# Design review: a nanobody against an Anoxynatronum DNA alkylation repair protein

The starting design was a nanobody (VHH) that sat on a mostly helical, hydrophobic face of its target, a DNA alkylation repair protein from Anoxynatronum, using all three of its binding loops (CDRs).

Target sequence, possibly a single domain: MGKKILRCTIVPAEISLPSDILEIADILLMDQDDLVRKGYGWMLKAASEAHQQEIHDYVMKRKTEMPRTSLRYAIEKMPKELKAAAMEK

Starting nanobody: QVQLVESGGGLVQPGGSLRLSCAASGFTSLIIMMAWFRQAPGKEREGVSWLLFIFGPTTYVDSVKDRFTISRHNANNTVYLQMNMLKPEDTAIYYCAALAIVREGGRLRPKVYWGQGTQVTVSS

This is the structural model for those sequences.
Amino acid sequence: MGKKILRCTIVPAEISLPSDILEIADILLMDQDDLVRKGYGWMLKAASEAHQQEIHDYVMKRKTEMPRTSLRYAIEKMPKELKAAAMEK
Amino acid sequence: QVQLVESGGGLVQPGGSLRLSCAASGFTSLIIMMAWFRQAPGKEREGVSWLLFIFGPTTYVDSVKDRFTISRHNANNTVYLQMNMLKPEDTAIYYCAALAIVREGGRLRPKVYWGQGTQVTVSS
């Protein structure tokens, strides 16, 4: 359940589930580079179009740790109610 | 050696088209996404288009939406940026970037790679 990411040489076709996306996000979560933060924020945004609940749950679990840049990207397409919940402390 | 090599830039008239290529080589790690950025004179570098390598979605900055298309070659780590209906404000140096996960010291870490850039000039 996520061991594909640990192998260093991963074929992209093997990464297709929200759990794989979330494992990648965890690896990137605390990086300080702005491009990394925007990149995985967008990755979560893209995944949220088909997996909104899973991505929102992830954000809610990580929101105190997640950089605001990444968080805002990840929730950009969500309904107002979900955005408000994610933005709250 | 990890390398990103851009090509396809040049001078074009407004309304014209160009296709940029970015070839990624030397990666022994997971490429999460590849992207195009651009930097116009006197401005900060801005993202233009992104492609998630892991499952294929694409996105664009609003100013290029419906004019630019990012895509990848089936069998390799090459991405393209097809630029149609070019405008003078698209004039910039275009950079390819890749976000990858690499193994360093037994840990997995993110790393961002940049190409050298290719000039696109849209003459008024």
């Amino acid at each position: 359940m996520g061991k594909k990411i640990l192998r260093c040489t991963i074929v992209p076709a093997e990464i297709s589930l929200p759990s794989d996306i979330l494992e990648i996000a965890d690896i990137l979560l605390m990086d300080q580079d702005d491009l990394v933060r925007k990149g995985y924020g967008w990755m979560l945004k893209a995944a949220s179009e088909a997996h909104q609940q899973e991505i929102h749950d992830y954000v809610m679990k990580r929101k105190t740790e997640m950089p605001r840049t990444s968080l805002r990207y990840a929730i950009e397409k969500m309904p107002k109610e979900l955005k408000a919940a994610a933005m709250e402390k | 050696q990890v390398q990103l090599v851009e090509s396809g830039g040049g001078l074009v008239q407004p309304g014209g088209s160009l296709r940029l290529s970015c070839a990624a080589s030397g990666f022994t790690s997971l490429i999460i996404m590849m992207a195009w950025f651009r930097q116009a004179p006197g401005k900060e570098r801005e993202g233009v288009s992104w492609l998630l390598f892991i499952f294929g979605p694409t996105t664009y900055v609003d100013s290029v939406k419906d004019r630019f298309t990012i895509s990848r070659h089936n069998a390799n780590n090459t991405v393209y940026l097809q630029m149609n209906m070019l405008k003078p404000e698209d004039t910039a140096i275009y950079y390819c970037a890749a976000l990858a996960i690499v193994r360093e010291g037994g840990r997995l870490r993110p790393k961002v790679y940049w190409g050298q850039g290719t000039q696109v000039t849209v003459s008024s």

Residues are numbered sequentially along each chain, not by an antibody scheme. In CDR1, Leu30 and Ile32 covered target Ile10, Ile15 and Ile24. Binder Met33, Trp50, Leu52 and Thr59 gathered around target Trp42, while Ile54 and Phe55 of CDR2 reached target Ile15, Ile21, Met43 and Ala47. CDR3 lay over a patch that included target Leu6, Ile27, Leu28 and Val36, and framework Phe37 met target Leu35.

All structures and binding changes here were computed, not measured.

## 1. Ile54Ala/Leu108Phe

Binder Ile54 rested on target Ile15 and Met43, and binder Leu108 on target Ile5, Leu6 and Ile27. Changing them to alanine and phenylalanine gave a predicted loss against the starting design. The variant could not be placed reliably. Alanine probably left hydrophobic surface uncovered, though the mutations were not tested separately.

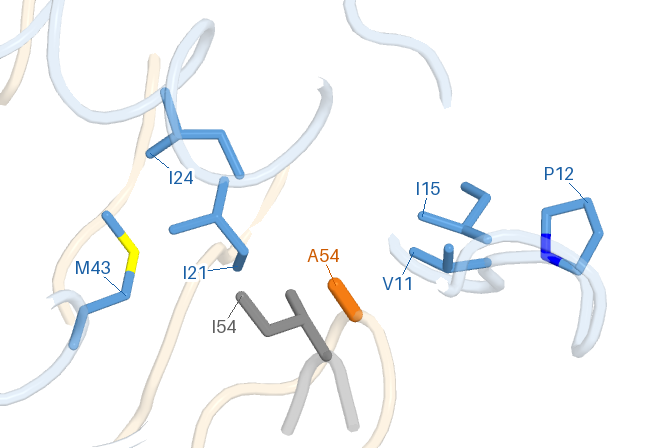
Ile54Ala near target Ile15 and Met43, with the old side chain gray, the new one orange and target residues blue. Throughout, dashed lines are the polar contacts of just the one model drawn; the description keeps to bonds found in a majority of the models.

## 2. Phe55Gly/Arg103Leu

In the starting design, Phe55 touched target Ile21 and Ala47, while Arg103 only grazed target Leu6. A predicted loss followed their replacement, with no dependable pose to inspect. Glycine removes the side chain and loosens the backbone, either of which could have weakened the hold of CDR2.

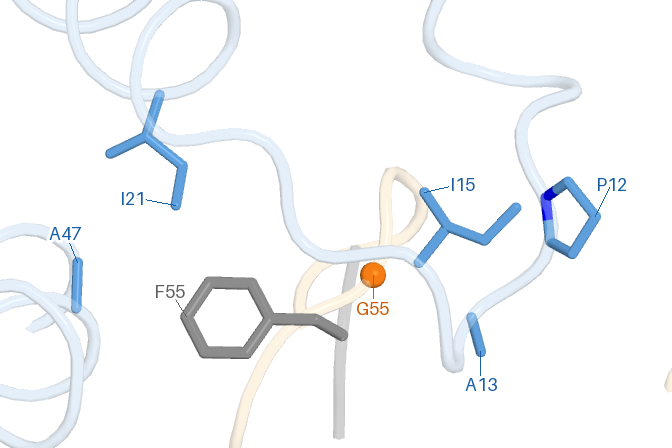
Phe55Gly beside target Ile15, Ile21 and Ala47.

## 3. Leu52Gly/Phe53Tyr

This trial changed neighbours in CDR2: Leu52, which lay against target Trp42 and Met43, and Phe53, which brushed target Pro12. The predicted loss was large, and the binding geometry became uncertain. Removing the well-packed leucine seems a likelier cause than adding a hydroxyl to a peripheral ring.

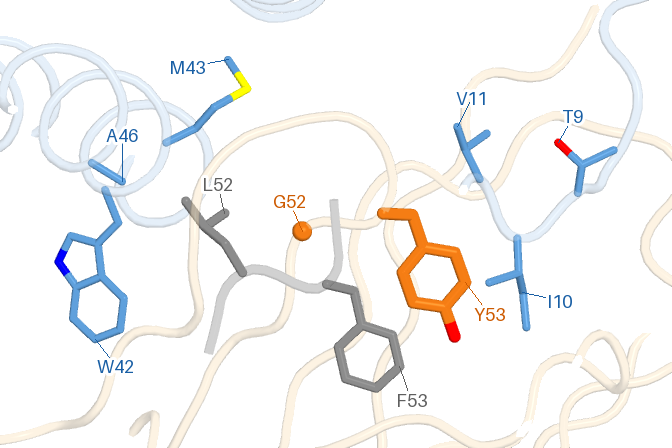
Leu52Gly/Phe53Tyr with target Ile10, Val11, Trp42 and Met43.

## 4. Leu51Trp/Thr58Tyr

Binder Leu51 and Thr58 each made only glancing contact with target Trp42. Aromatic residues at both positions brought a large predicted loss. No trustworthy complex emerged, but the bulky rings may have disturbed the strands that present CDR2 to the target.

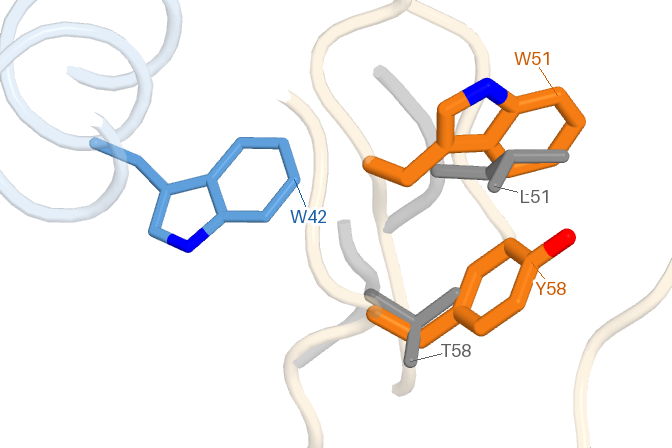
Leu51Trp/Thr58Tyr near target Trp42, with the variant laid onto the earlier design's pose.

## 5. Phe53Asn/Pro110Ala

Binder Phe53 scarcely reached target Pro12, whereas binder Pro110 nestled against target Leu28, Asp31 and Val36. The pair of mutations produced a large predicted loss, so the starting design stayed in place. The new pose was unresolved. Proline supplies both packing surface and backbone stiffness, and CDR3 may have needed both.

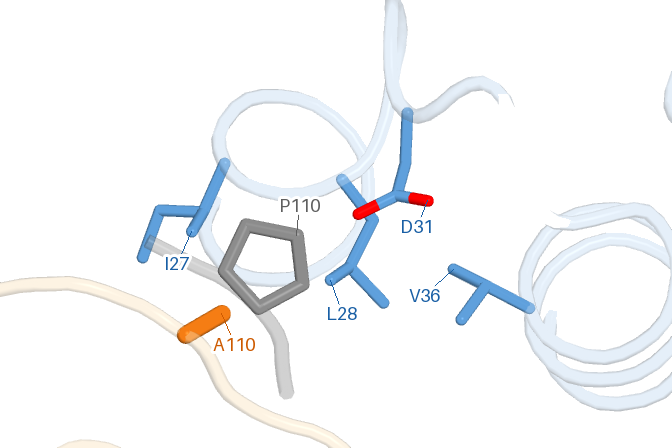
Pro110Ala among target Ile27, Leu28, Asp31 and Val36.

## 6. Phe55Leu/Leu108Phe

Leucine replaced binder Phe55, which touched target Ile21 and Ala47, and phenylalanine replaced binder Leu108, which touched target Ile5, Leu6 and Ile27. The result was a predicted gain, and this variant became the best design so far.

Leu55 now met target Ile21 and Ala46, and Phe108 kept target Leu6 and Ile27. A branched aliphatic side chain may fit against these helices more easily than a flat ring at position 55, but either mutation could have supplied the gain.

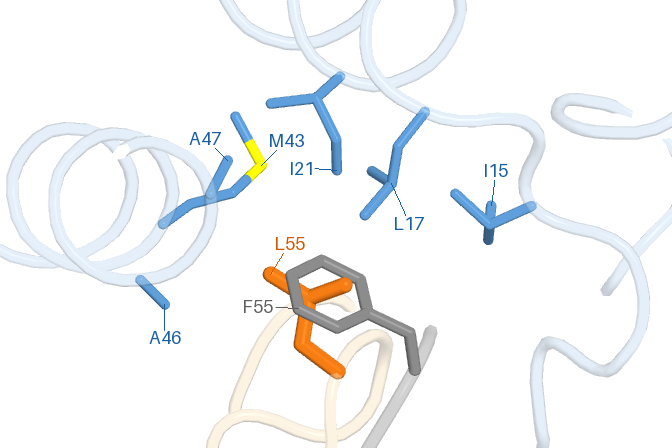
Phe55Leu with target Ile21, Met43, Ala46 and Ala47.

## 7. Leu30Met/Leu55Tyr

In the best design so far, Leu30 lay on target Cys8 and Ile24, and Leu55 on target Ile21 and Ala46. Methionine and tyrosine in their places caused a large predicted loss and left no reliable pose. Tyrosine may have been too long and polar for the site, although the CDR1 mutation could also have contributed.

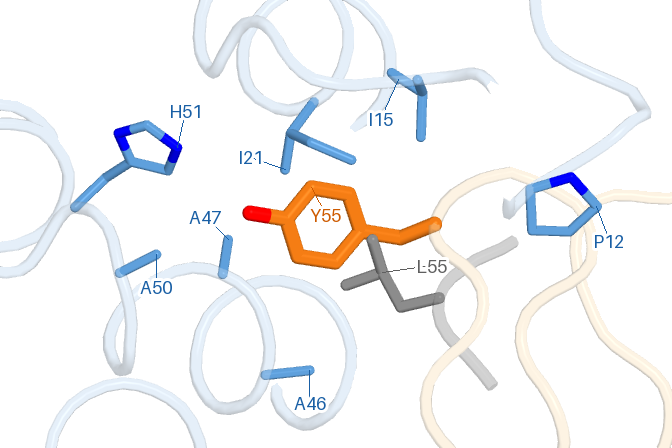
Leu55Tyr near target Ile21, Ala46 and Ala47.

## 8. Leu55Lys/Phe108Met

Binder Leu55, on target Ile21 and Ala46, became lysine, while binder Phe108, on target Leu6 and Ile27, became methionine. This was a large predicted loss, and the new contacts could not be established. Burying a charge among nonpolar side chains is costly, which makes lysine the likelier cause.

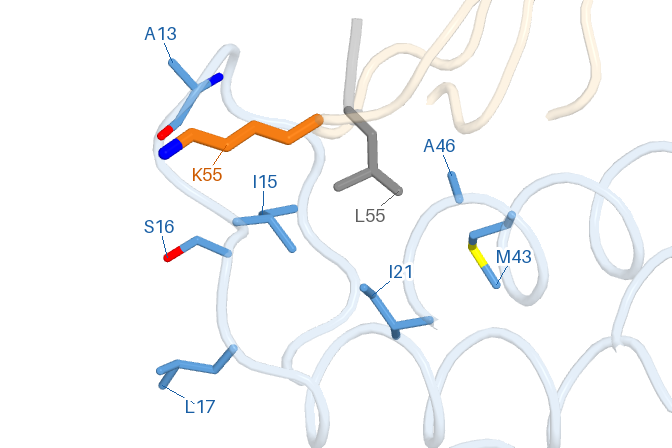
Leu55Lys among target Leu17, Ile21, Met43 and Ala46.

## 9. Phe108His/Lys111Arg

Within CDR3, Phe108 covered target Leu6 and Ile27, and Lys111 had no persistent partner on the target. The mutations yielded a predicted gain, and both were carried forward.

His108 held the same target residues, Arg111 remained without a steady contact, and binder Leu55 picked up target Met43. A smaller, more polar ring may suit position 108, or the binder may have settled a little differently. The contacts do not show which mutation mattered.

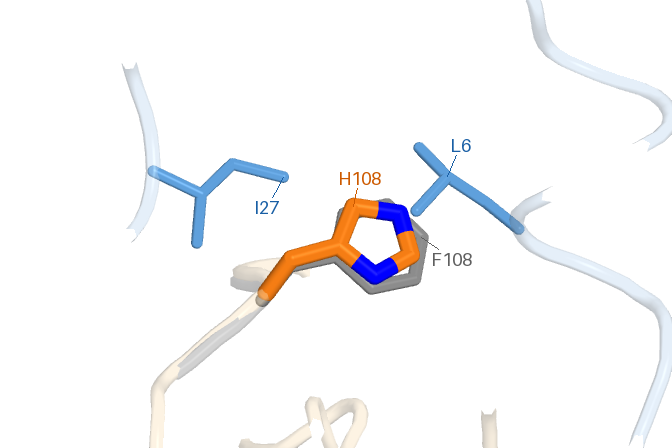
Phe108His beside target Leu6 and Ile27.

## 10. Leu55Tyr/Ile101Phe

Binder Leu55 now contacted target Ile21, Met43, Ala46 and Ala47, and binder Ile101 sat among target Leu6, Ile24, Ile27 and Leu28. Making both aromatic led to a large predicted loss. The variant had no convincing placement, perhaps because neither enclosed site readily accepted its new ring.

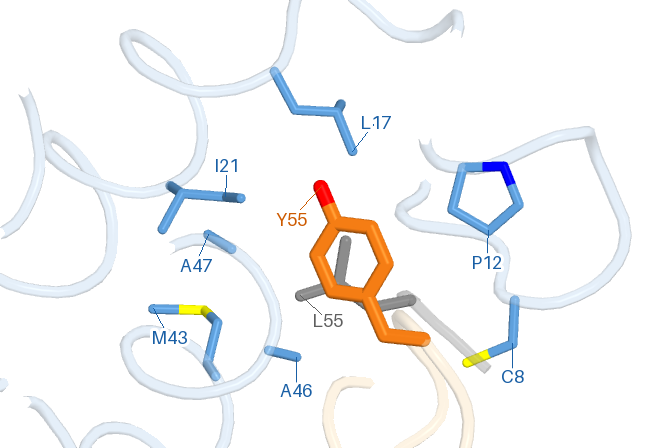
Leu55Tyr with target Ile21, Met43, Ala46 and Ala47.

## 11. Ala100Ile/Ile101Val

Binder Ala100 made no steady target contact, while its neighbour Ile101 bridged target Leu6, Ile24, Ile27 and Leu28. A large predicted loss came from enlarging the first and shortening the second.

Val101 retained only target Ile27, Ile100 found no partner, and binder Leu30 lost a contact with target Ile5. Valine is just one carbon smaller than isoleucine, but that extra reach appears important for filling this hydrophobic patch.

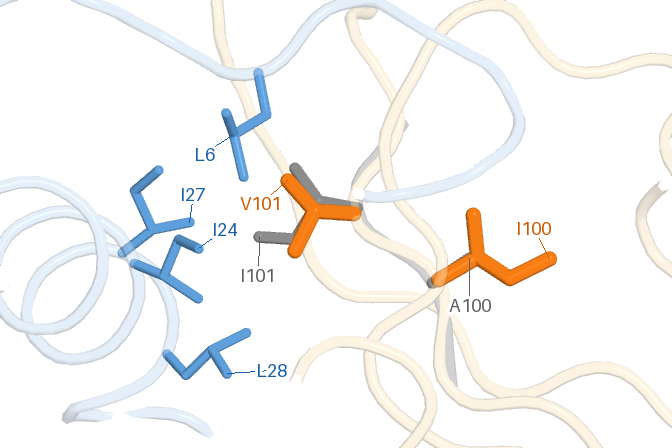
Ala100Ile/Ile101Val near target Leu6, Ile24, Ile27 and Leu28.

## 12. Trp50Gln/Ile101Val

Here valine at position 101 was paired with glutamine in place of binder Trp50, which leaned on target Trp42. The predicted loss was again large.

Gln50 still touched target Trp42, Val101 again reached only target Ile27, and binder Leu55 slipped off target Met43. The repeated pattern points toward valine being too short, though giving up the broad tryptophan ring may have added to the cost.

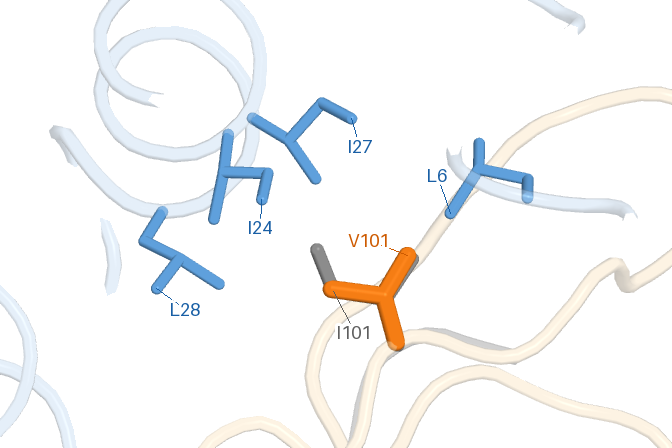
Ile101Val facing target Leu6, Ile24, Ile27 and Leu28.

## 13. Leu52Phe/Ile101Glu

Phenylalanine replaced binder Leu52, next to target Trp42 and Met43, and glutamate replaced binder Ile101 in its cluster of target leucines and isoleucines. The variant showed a large predicted loss and lacked a credible pose. A carboxylate would find little to stabilize it in that cluster, and the ring may have crowded target Trp42.

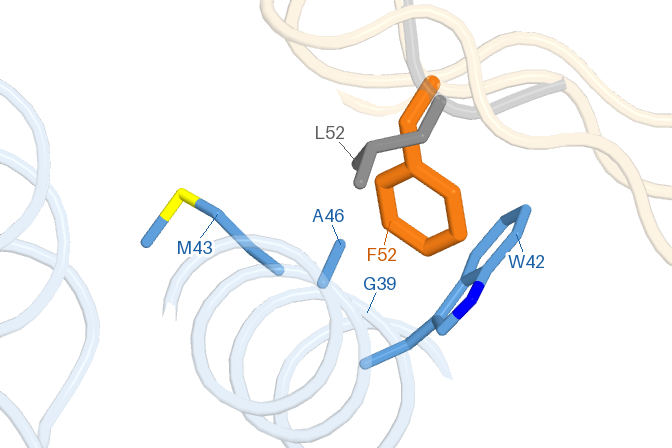
Leu52Phe near target Gly39, Trp42 and Met43, with the variant laid onto the earlier design's pose.

## 14. Ala100Met/Arg103Leu

Neither Ala100 nor Arg103 of CDR3 touched the target consistently in the best design so far. Their replacement gave a predicted gain, and both mutations were kept. Met100 and Leu103 made no steady target contacts either, so the contacts do not explain the result. An effect on loop shape is one possibility.

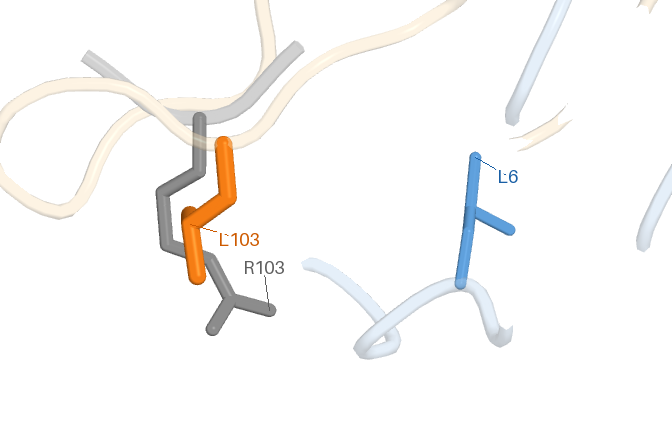
Arg103Leu shown with target Leu6.

## 15. Ile54Phe/Met100Ala

Binder Ile54, on target Ile15 and Met43, became phenylalanine, and Met100, without a stable target partner, returned to alanine. Together they incurred a large predicted loss.

Phe54 spread over target Pro12, Ile15, Ile21 and Ile24 but left target Met43, while Ala100 stayed unengaged. Touching more residues was not enough. The ring may have fitted poorly, or the reversion may have removed an indirect benefit of methionine.

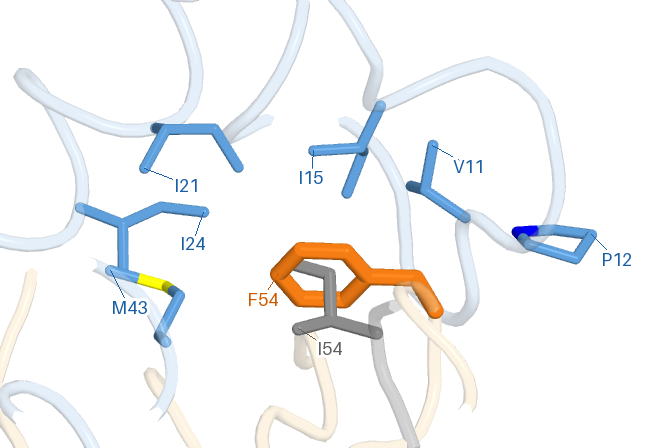
Ile54Phe among target Pro12, Ile15, Ile21, Ile24 and Met43.

## 16. Leu30Arg/Leu52Ile

Binder Leu30 rested on target Ile24, and binder Leu52 on target Trp42 and Met43. The trial ended in a large predicted loss.

Arg30 merely skimmed target Cys8, whereas Ile52 kept leucine's partners. Elsewhere, binder Met33 lost target Trp42 and binder Ile101 lost target Ile24. The charged arginine plausibly unsettled the surrounding packing, though the altered branching at position 52 cannot be excluded.

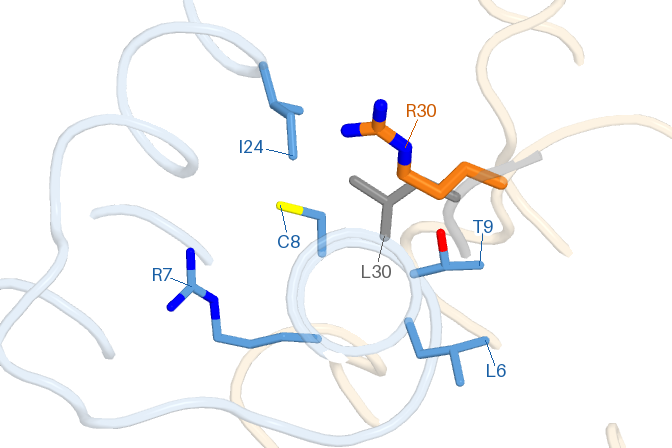
Leu30Arg near target Leu6, Cys8 and Ile24.

## 17. Leu30Ile/Leu52Arg

The same binder leucines took the opposite substitutions: isoleucine beside target Ile24, and arginine beside target Trp42 and Met43. A large predicted loss resulted, this time without an interpretable pose. Arginine probably suited the nonpolar helix face poorly, and the effect of Ile30 alone remained unknown.

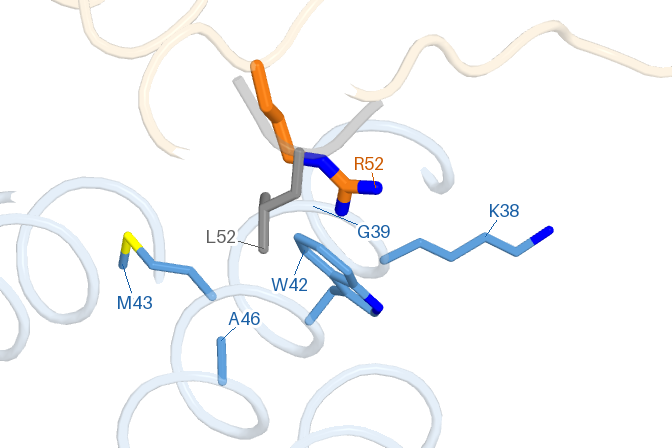
Leu52Arg with target Lys38, Gly39, Trp42 and Met43.

## 18. Leu55Ala/Ile101Tyr

This trial shrank binder Leu55, seated on target Ile21, Met43, Ala46 and Ala47, and enlarged binder Ile101, seated on target Leu6, Ile24, Ile27 and Leu28. The predicted loss was large, and no clear binding mode was found. Alanine may have left a gap at one site while tyrosine overfilled the other.

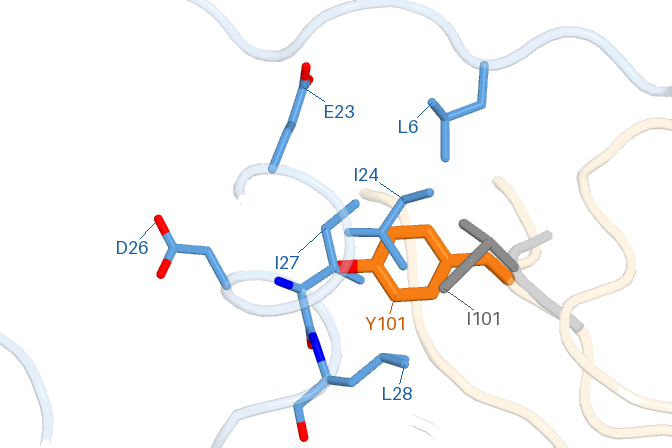
Ile101Tyr near target Leu6, Ile24, Ile27 and Leu28, with the variant laid onto the earlier design's pose.

## 19. Leu55Phe/Arg111Lys

Both mutations restored starting residues. Binder Leu55 touched target Ile21, Met43, Ala46 and Ala47, while binder Arg111 had no lasting contact. Reverting them produced a large predicted loss.

Phe55 kept those partners except target Met43, and Lys111 made no steady contact. Together with trial 6, this suggests that leucine fits position 55 better, although an indirect contribution from Arg111 remains possible.

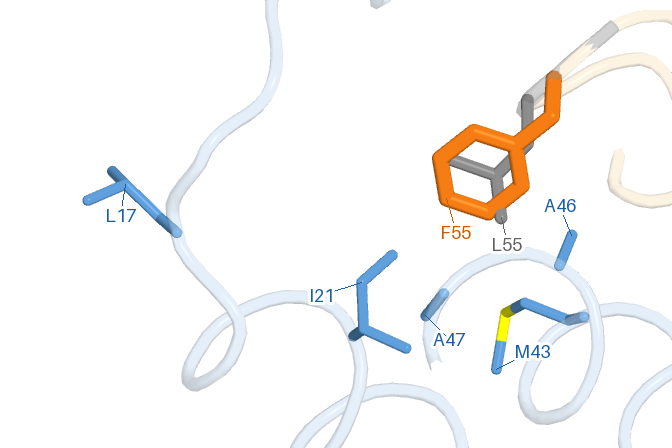
Leu55Phe beside target Ile21, Met43, Ala46 and Ala47.

## The final design

The best design overall came from trial 14 and carried Phe55Leu/Ala100Met/Arg103Leu/Leu108His/Lys111Arg. It showed a large predicted gain over the start, and its interface was modelled with confidence.

Final nanobody: QVQLVESGGGLVQPGGSLRLSCAASGFTSLIIMMAWFRQAPGKEREGVSWLLFILGPTTYVDSVKDRFTISRHNANNTVYLQMNMLKPEDTAIYYCAALMIVLEGGRHRPRVYWGQGTQVTVSS

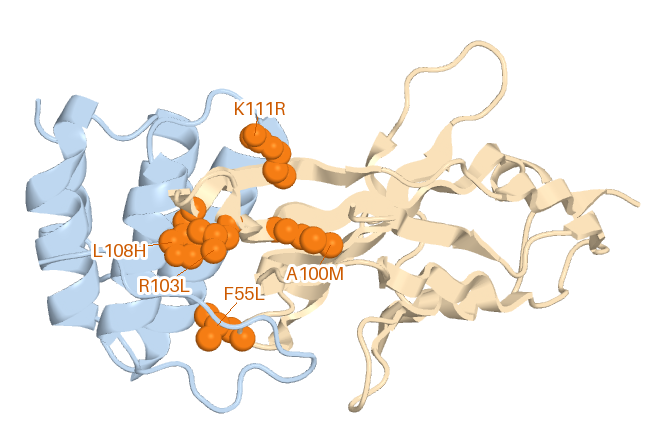
The whole final complex, with the target pale blue, the binder pale orange and side chains that differ from the start as orange spheres.

## What this target wants from a binder

The predictions favor closely sized hydrophobic side chains at the centre of the interface. Because mutations always came in pairs, each single-position preference is an inference. The best supported are binder Ile101, spanning target Leu6, Ile24, Ile27 and Leu28, and binder Leu55, fitting against target Ile21, Met43, Ala46 and Ala47.

Around them, the favored design keeps Met33, Trp50 and Leu52 on target Trp42, Ile54 on target Ile15 and Met43, Leu30 and Ile32 on target Ile24, and Pro110 on target Leu28 and Asp31. Binder Phe37, Leu99 and Val112 cover target Leu35 and were never varied. Position 108 appears more tolerant, accepting histidine against target Leu6 and Ile27. Binder Met100, Leu103 and Arg111 accompanied predicted gains without steady contacts, so they are worth retaining despite their unclear role.

The predictions argue against charges at binder positions 30, 52, 55 and 101, aromatic rings at 52, 54, 55 and 101, and added bulk at 51 and 58 together. They also disfavor trimming the side chains at 52, 54, 55, 101 or 110, even by as little as isoleucine to valine at 101.